Q: What are the starting sequences, and how does the binder sit?

A: The target is a DUF1364 domain-containing protein: MKIVSKKLRDSARDQDCTLRLDGCRFSPEFTVLCHLPVGMKGVGLKSPDLFAVFGCDHCHAVIDGRAHGHYTEADLLRALAETQMIWVRMGLLKIQGVAA

The starting design is a 64-residue minibinder: NRAEEALQWTYELVESGGINKKVLEELIEEFEEIIKEVEENDGNEDLLQILKIQLYLLKKIAKQ

Computed backbone of the complex, before any changes:
């Protein structure tokens, strides 16, 4: 399976923010694909857009450190899991590649 | 399938506030097993990246 980064970025259009931090816009018109602020050393990423979540402009600024706000790594995990499940439902990720 | 179930369980547990150290350890083991299966059988690199991202965050939270 090959994921095209443009399709990942476009997939955020009109989606709910998954971060939902204090001050969240709660309006899908502000949602973009937000790269996570955590580095993954030694993983050999082929698509950096896979380290990303659907987030509104406010939540995006908070996790990037551009705006004040509280978040935890559990918030990031929740947002990531939610975003990945949406990608599966959209058909952008095909999990059938795991053999039983 | 197993990978989809693990992603769904992670989401449900975080959403409910049910993530604790014991649950984190169980999820880490499950993701490690799934990653091994994908590497050995299919080699779907995009799926591997997604699973490794989840595993990384789970481990980071578990160290707290």
């Amino acid at each position: 399976m090959k994921i095209v980064s443009k399709k990942l970025r476009d997939s955020a259009r009109d989606q709910d923010c998954t971060l939902r931090l204090d001050g969240c816009r709660f309006s899908p018109e502000f949602t973009v694909l937000c790269h996570l602020p955590v580095g993954m050393k030694g993983v050999g990423l082929k698509s950096p857009d896979l380290f990303a979540v659907f987030g509104c402009d406010h939540c995006h600024a908070v996790i990037d450190g551009r705006a004040h706000g509280h978040y935890t790594e559990a918030d990031l995990l929740r947002a990531l899991a939610e975003t990945q499940m949406i990608w599966v439902r959209m058909g952008l990720l095909k999990i059938q590649g795991v053999a039983a | 399938n197993r990978a989809e179930e693990a992603l769904q369980w992670t989401y449900e547990l975080v959403e409910s506030g049910g993530i604790n150290k014991k649950v984190l350890e169980e999820l880490i083991e499950e993701f490690e097993e799934i990653i091994k299966e994908v590497e050995e059988n299919d080699g779907n690199e995009d799926l591997l990246q997604i699973l490794k991202i989840q595993l990384y965050l789970l481990k980071k939270i578990a160290k707290q």

Its first and third helices lie against a target helix bearing Glu73, Leu77, Ala81 and Met85. The third also reaches target Met40, Leu50 and Phe51, while the binder's N-terminus meets target Ile95. All structures and outcomes here are computed rather than measured.

Q: What's p.Asp42Asn likely to do to binding?

A: Likely nothing. This binder loop residue makes no steady target contact, charged or neutral. The starting design remains the current lead.

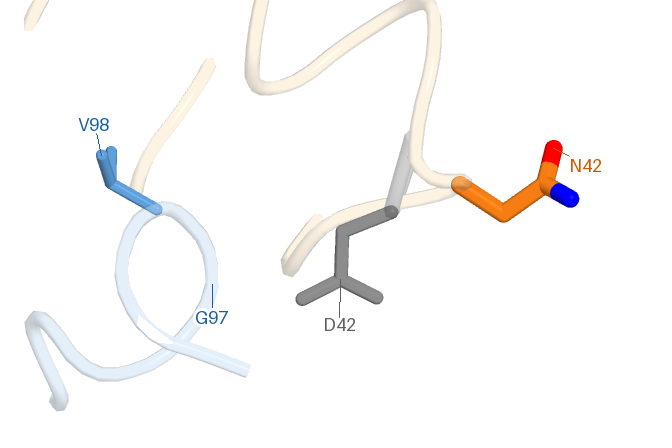
The p.Asp42Asn substitution near target Gly97 and Val98, with the old side chain gray, the new one orange and target residues blue. The close-ups each come from a single predicted structure, whose polar contacts are dashed; only those that persist from model to model count as bonds in the text.

Q: Is the p.Gln54Tyr variant predicted to bind less well than the current lead?

A: No, far better binding is predicted. In the third helix, Gln54 lies against target Leu80, Ala81 and Gln84, hydrogen-bonding to the last. Tyrosine keeps that bond and also reaches target Leu77. Its ring probably covers this nonpolar patch more fully, although some contacts elsewhere shift too. This variant becomes the current lead.

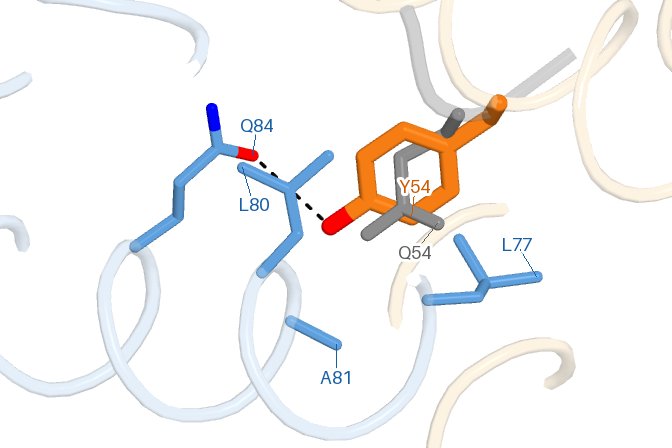
The p.Gln54Tyr substitution with target Leu77, Leu80, Ala81 and Gln84.

Q: Can you tell me whether p.Gly18Lys damages the interface?

A: Binding likely holds. Neither residue at this binder loop position engages the target steadily, and the lead is unchanged.

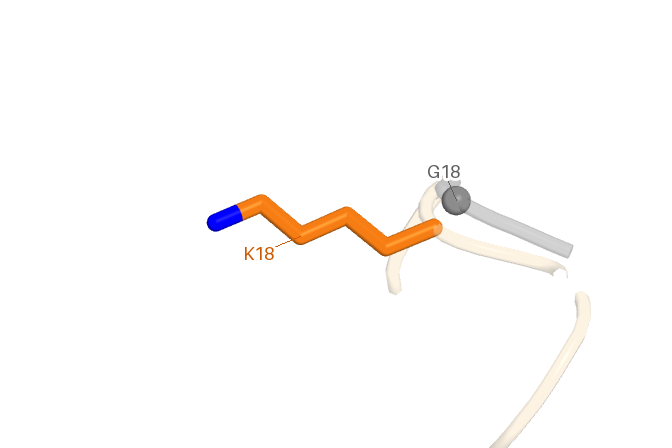
The p.Gly18Lys substitution, with no target residue close enough to draw.

Q: In your opinion, does p.Val14Asp push affinity up or down?

A: Sharply down, the prediction says. Val14, in the first helix, rests on target Leu77 and Arg78. With aspartate, no reliable bound arrangement emerges, plausibly because a short, charged side chain is costly to bury against leucine. Valine stays.

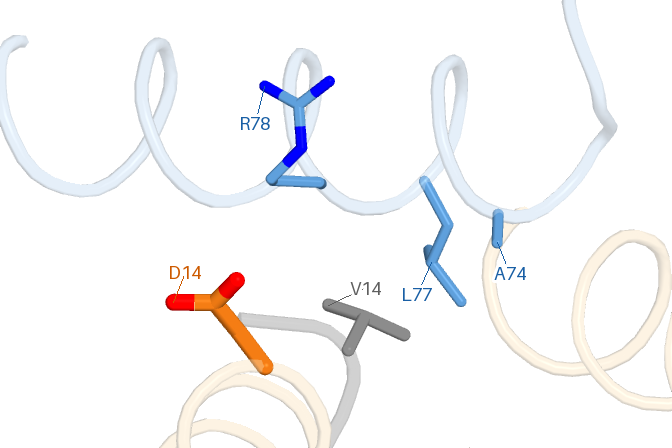
The p.Val14Asp variant laid onto the earlier pose, with target Ala74, Leu77 and Arg78.

Q: Is it correct that p.Asn41Glu with p.Leu47Val outperforms the current lead?

A: No, predicted performance is on par. Position 41, in the second helix, has no steady target contact either way. In the third helix, Leu47 only grazes target Ile95 and Gln96, and valine grazes target Lys94 instead. Neither substitution is kept.

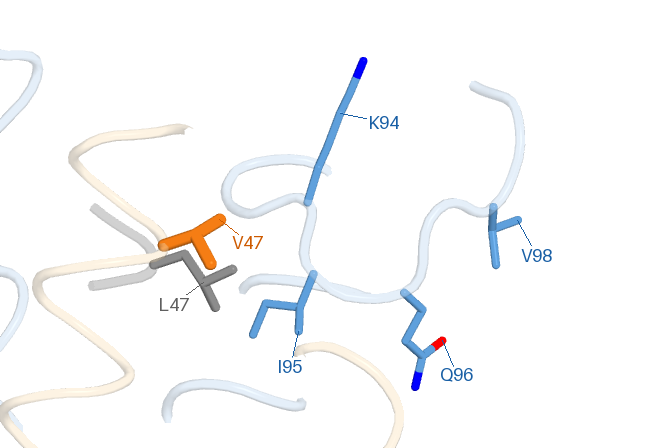
The p.Leu47Val substitution with target Lys94, Ile95, Gln96 and Val98.

Q: What's p.Val14Glu likely to do to binding?

A: Likely diminish it. Glutamate retains valine's contacts with target Leu77 and Arg78, but binder Leu58 loses touch with that leucine. The longer side chain may accommodate its charge better than aspartate does, yet an acid still seems ill suited here. The lead stands.

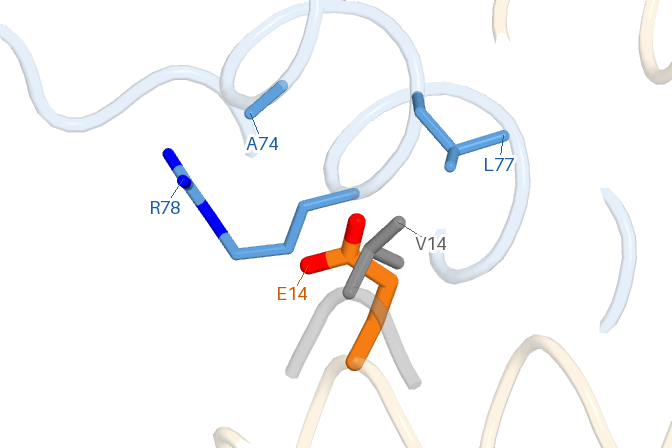
The p.Val14Glu substitution with target Ala74, Leu77 and Arg78.

Q: Is weaker binding expected from p.Tyr56Phe?

A: Yes, weaker binding is predicted. Tyr56, in the third helix, touches target Val38. Phenylalanine, which lacks the hydroxyl, keeps that contact and adds target Val43, so the contacts don't explain the decline. Tyrosine stays.

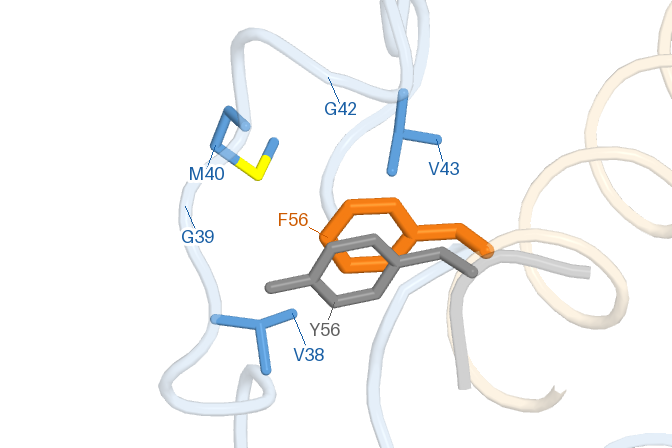
The p.Tyr56Phe substitution beside target Val38, Gly39, Met40 and Val43.

Q: Does p.Tyr11Leu with p.Glu15Arg damage the interface?

A: No, the pair likely benefits binding. Both sit in the first helix. Leu11 keeps tyrosine's contacts with target Ala81 and Glu82 but gives up target Met85, which binder Leu7 now touches. Where Glu15 merely brushes target Arg78, Arg15 lies against it and forms a salt bridge with target Glu82. That charge pairing may help, though the two substitutions cannot be credited separately. Both join the lead.

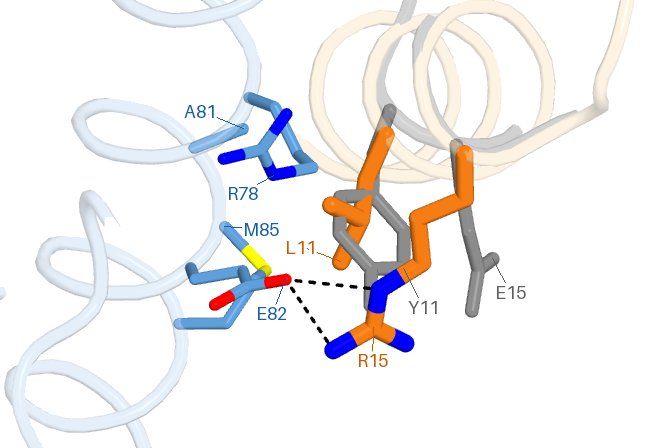
The p.Tyr11Leu and p.Glu15Arg substitutions with target Arg78, Ala81, Glu82 and Met85.

Q: Which way does p.Glu37Tyr with p.Tyr54Gln push affinity?

A: Far down, as modelled. In the second helix, Glu37 rests on target Val98, which tyrosine only skims. Gln54 still hydrogen-bonds to target Gln84 but loses the ring's contact with target Leu77. The earlier gain from Tyr54 alone suggests that its removal is the main cost, though position 37 may contribute. Both are dropped.

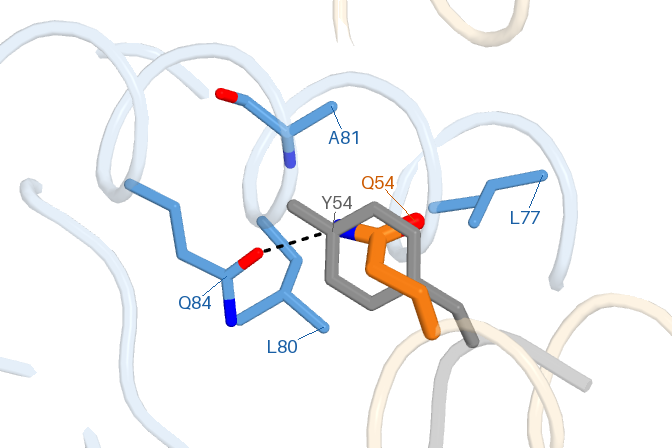
The p.Tyr54Gln substitution with target Leu77, Leu80, Ala81 and Gln84.

Q: Is it fair to say that p.Val14Met outperforms the current lead?

A: Yes, it is predicted to bind better. Methionine preserves the contacts with target Leu77 and Arg78 and extends to target Ala74. It seems to supply extra reach without the charge that the acids bring. This variant takes the lead.

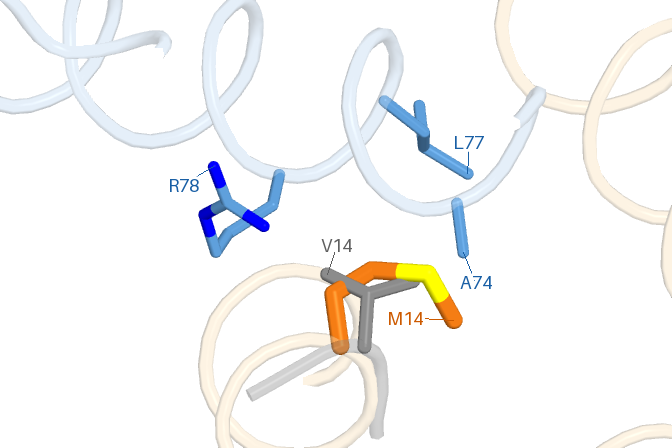
The p.Val14Met substitution with target Ala74, Leu77 and Arg78.

Q: What are p.Met14Lys and p.Ile50Thr together likely to do to binding?

A: Likely diminish it greatly. In the lead, Met14 covers target Ala74, Leu77 and Arg78, while Ile50, in the third helix, meets target Leu50 and Phe51. The variant has no dependable bound pose. Lysine would put a positive charge beside target Arg78, and threonine offers less nonpolar surface, but this pairing cannot separate their effects. The lead stands.

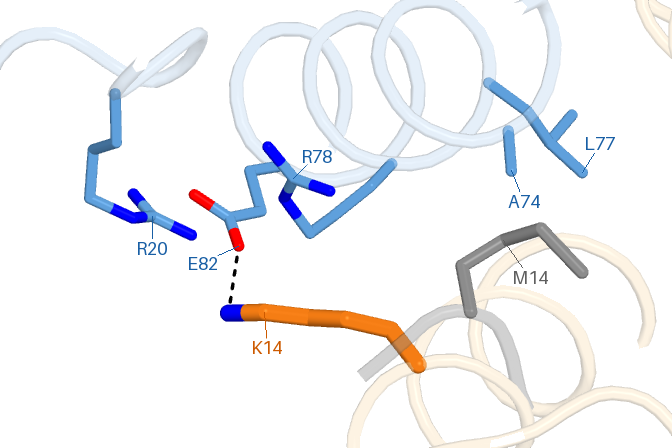
The p.Met14Lys substitution with target Arg20, Ala74, Leu77, Arg78 and Glu82.

Q: Is the variant with p.Glu45Lys and p.Leu47Lys expected to bind less well?

A: Yes, much weaker binding is expected. Near the start of the third helix, Glu45 forms a salt bridge with target Lys46, whereas Lys45 makes no steady contact. Lys47 gains a hydrogen bond to the backbone of target Gln96. Losing the salt bridge and adding positive charge near a target lysine could outweigh that, though neither substitution is isolated. Neither is kept.

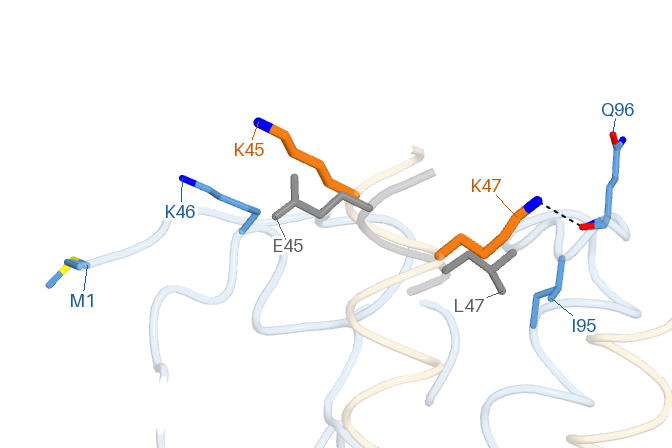
The p.Glu45Lys and p.Leu47Lys substitutions with target Met1, Lys46, Ile95 and Gln96.

Q: Does p.Ala3Val harm the interface?

A: No, binding likely holds. Early in the first helix, valine turns alanine's glancing contact with target Ile95 into a firm one, but binder Leu7 loses that same partner, perhaps an even trade. Alanine stays.

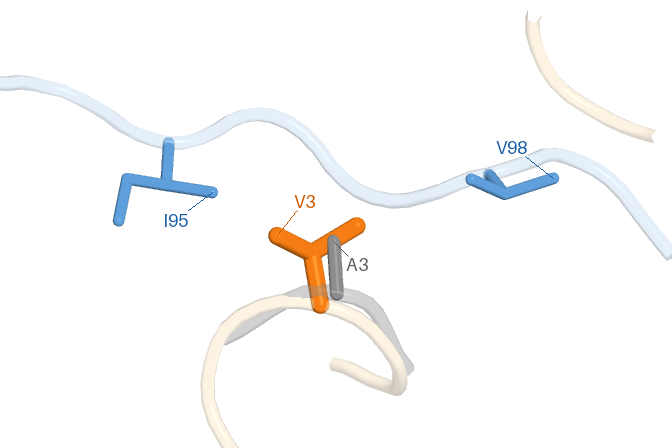
The p.Ala3Val substitution with target Ile95 and Val98.

Q: I'd welcome your opinion on whether p.Ile34Leu with p.Ile50Thr moves affinity up or down.

A: Up, by prediction. Position 34, in the second helix, has no steady target contact before or after. Thr50 keeps target Phe51 and exchanges target Leu50 for target Met1. Nearby, binder Asp46 gains contact with target Lys46, and binder Gln49 hydrogen-bonds to that lysine's backbone. The region may settle more snugly, but either substitution could be responsible. Since threonine is tolerated here, Lys14 looks the likelier cause of the earlier lost pose. Both substitutions enter the lead.

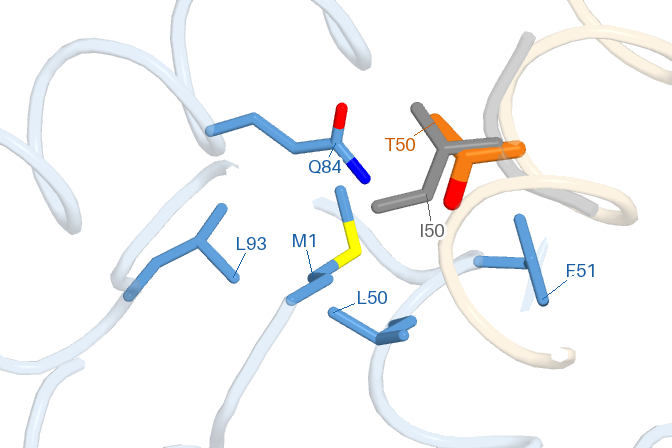
The p.Ile50Thr substitution with target Met1, Leu50, Phe51, Gln84 and Leu93.

Q: Does p.Leu57Met outperform the current lead?

A: No, it is predicted to underperform. Leu57, in the third helix, sits against target Glu73 and Leu77. Methionine trades target Glu73 for target Leu76, and binder Gln64 loses its hydrogen bond to that glutamate. Branched leucine may seat this end of the helix better, and it stays.

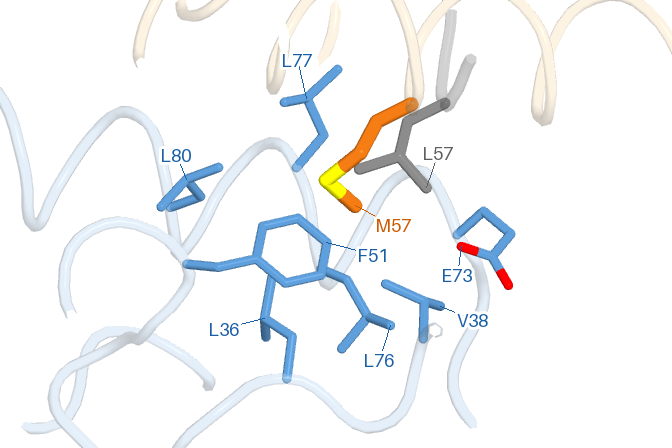
The p.Leu57Met substitution among target residues including Glu73, Leu76, Leu77 and Leu80.

Q: What's p.Glu4Gln with p.Leu7Met likely to do to binding?

A: Likely nothing. In the first helix, Gln4 touches target Ile95 just as glutamate does, while Met7 switches from target Met85 to Ile95, one nonpolar partner for another. Neither is kept.

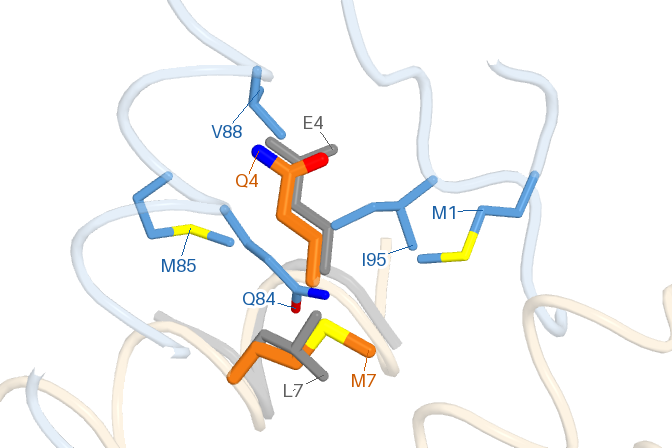
The p.Glu4Gln and p.Leu7Met substitutions with target residues including Met85, Val88 and Ile95.

Q: Which design comes out best overall?

A: The one carrying p.Tyr11Leu, p.Val14Met, p.Glu15Arg, p.Ile34Leu, p.Ile50Thr and p.Gln54Tyr. It is predicted to bind far better than the starting design, with a confidently modelled interface: NRAEEALQWTLELMRSGGINKKVLEELIEEFEELIKEVEENDGNEDLLQTLKIYLYLLKKIAKQ

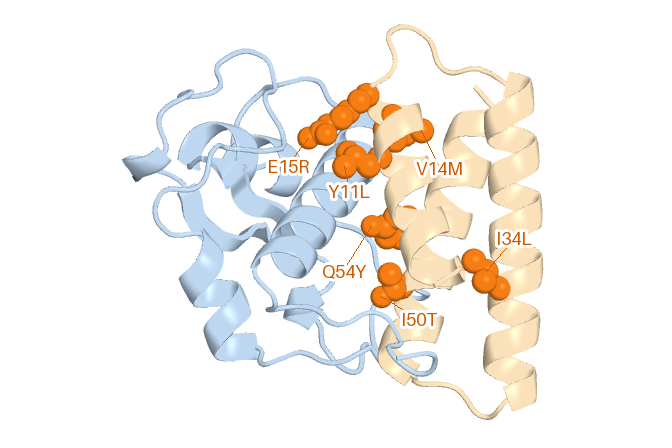
The final complex, with the target pale blue, the binder pale orange and side chains that differ from the start as orange spheres.

Q: What does this target want from a binder?

A: The predictions favor nonpolar cover around target Leu77. That means tyrosine at binder position 54, which also hydrogen-bonds to target Gln84, a long, uncharged methionine at 14, and leucine at 57. They also prefer tyrosine to phenylalanine at 56, for unclear reasons. Leu11 with Arg15, and Leu34 with Thr50, are favored as pairs.

Around that core, the best model has complementary charges, with binder Arg15 meeting target Glu82 and binder Lys60 meeting target Glu73. The predictions argue against charge at binder position 14, especially aspartate, and against lysines at 45 and 47 together. The substitutions tried in the binder's loops and near its N-terminus make little predicted difference.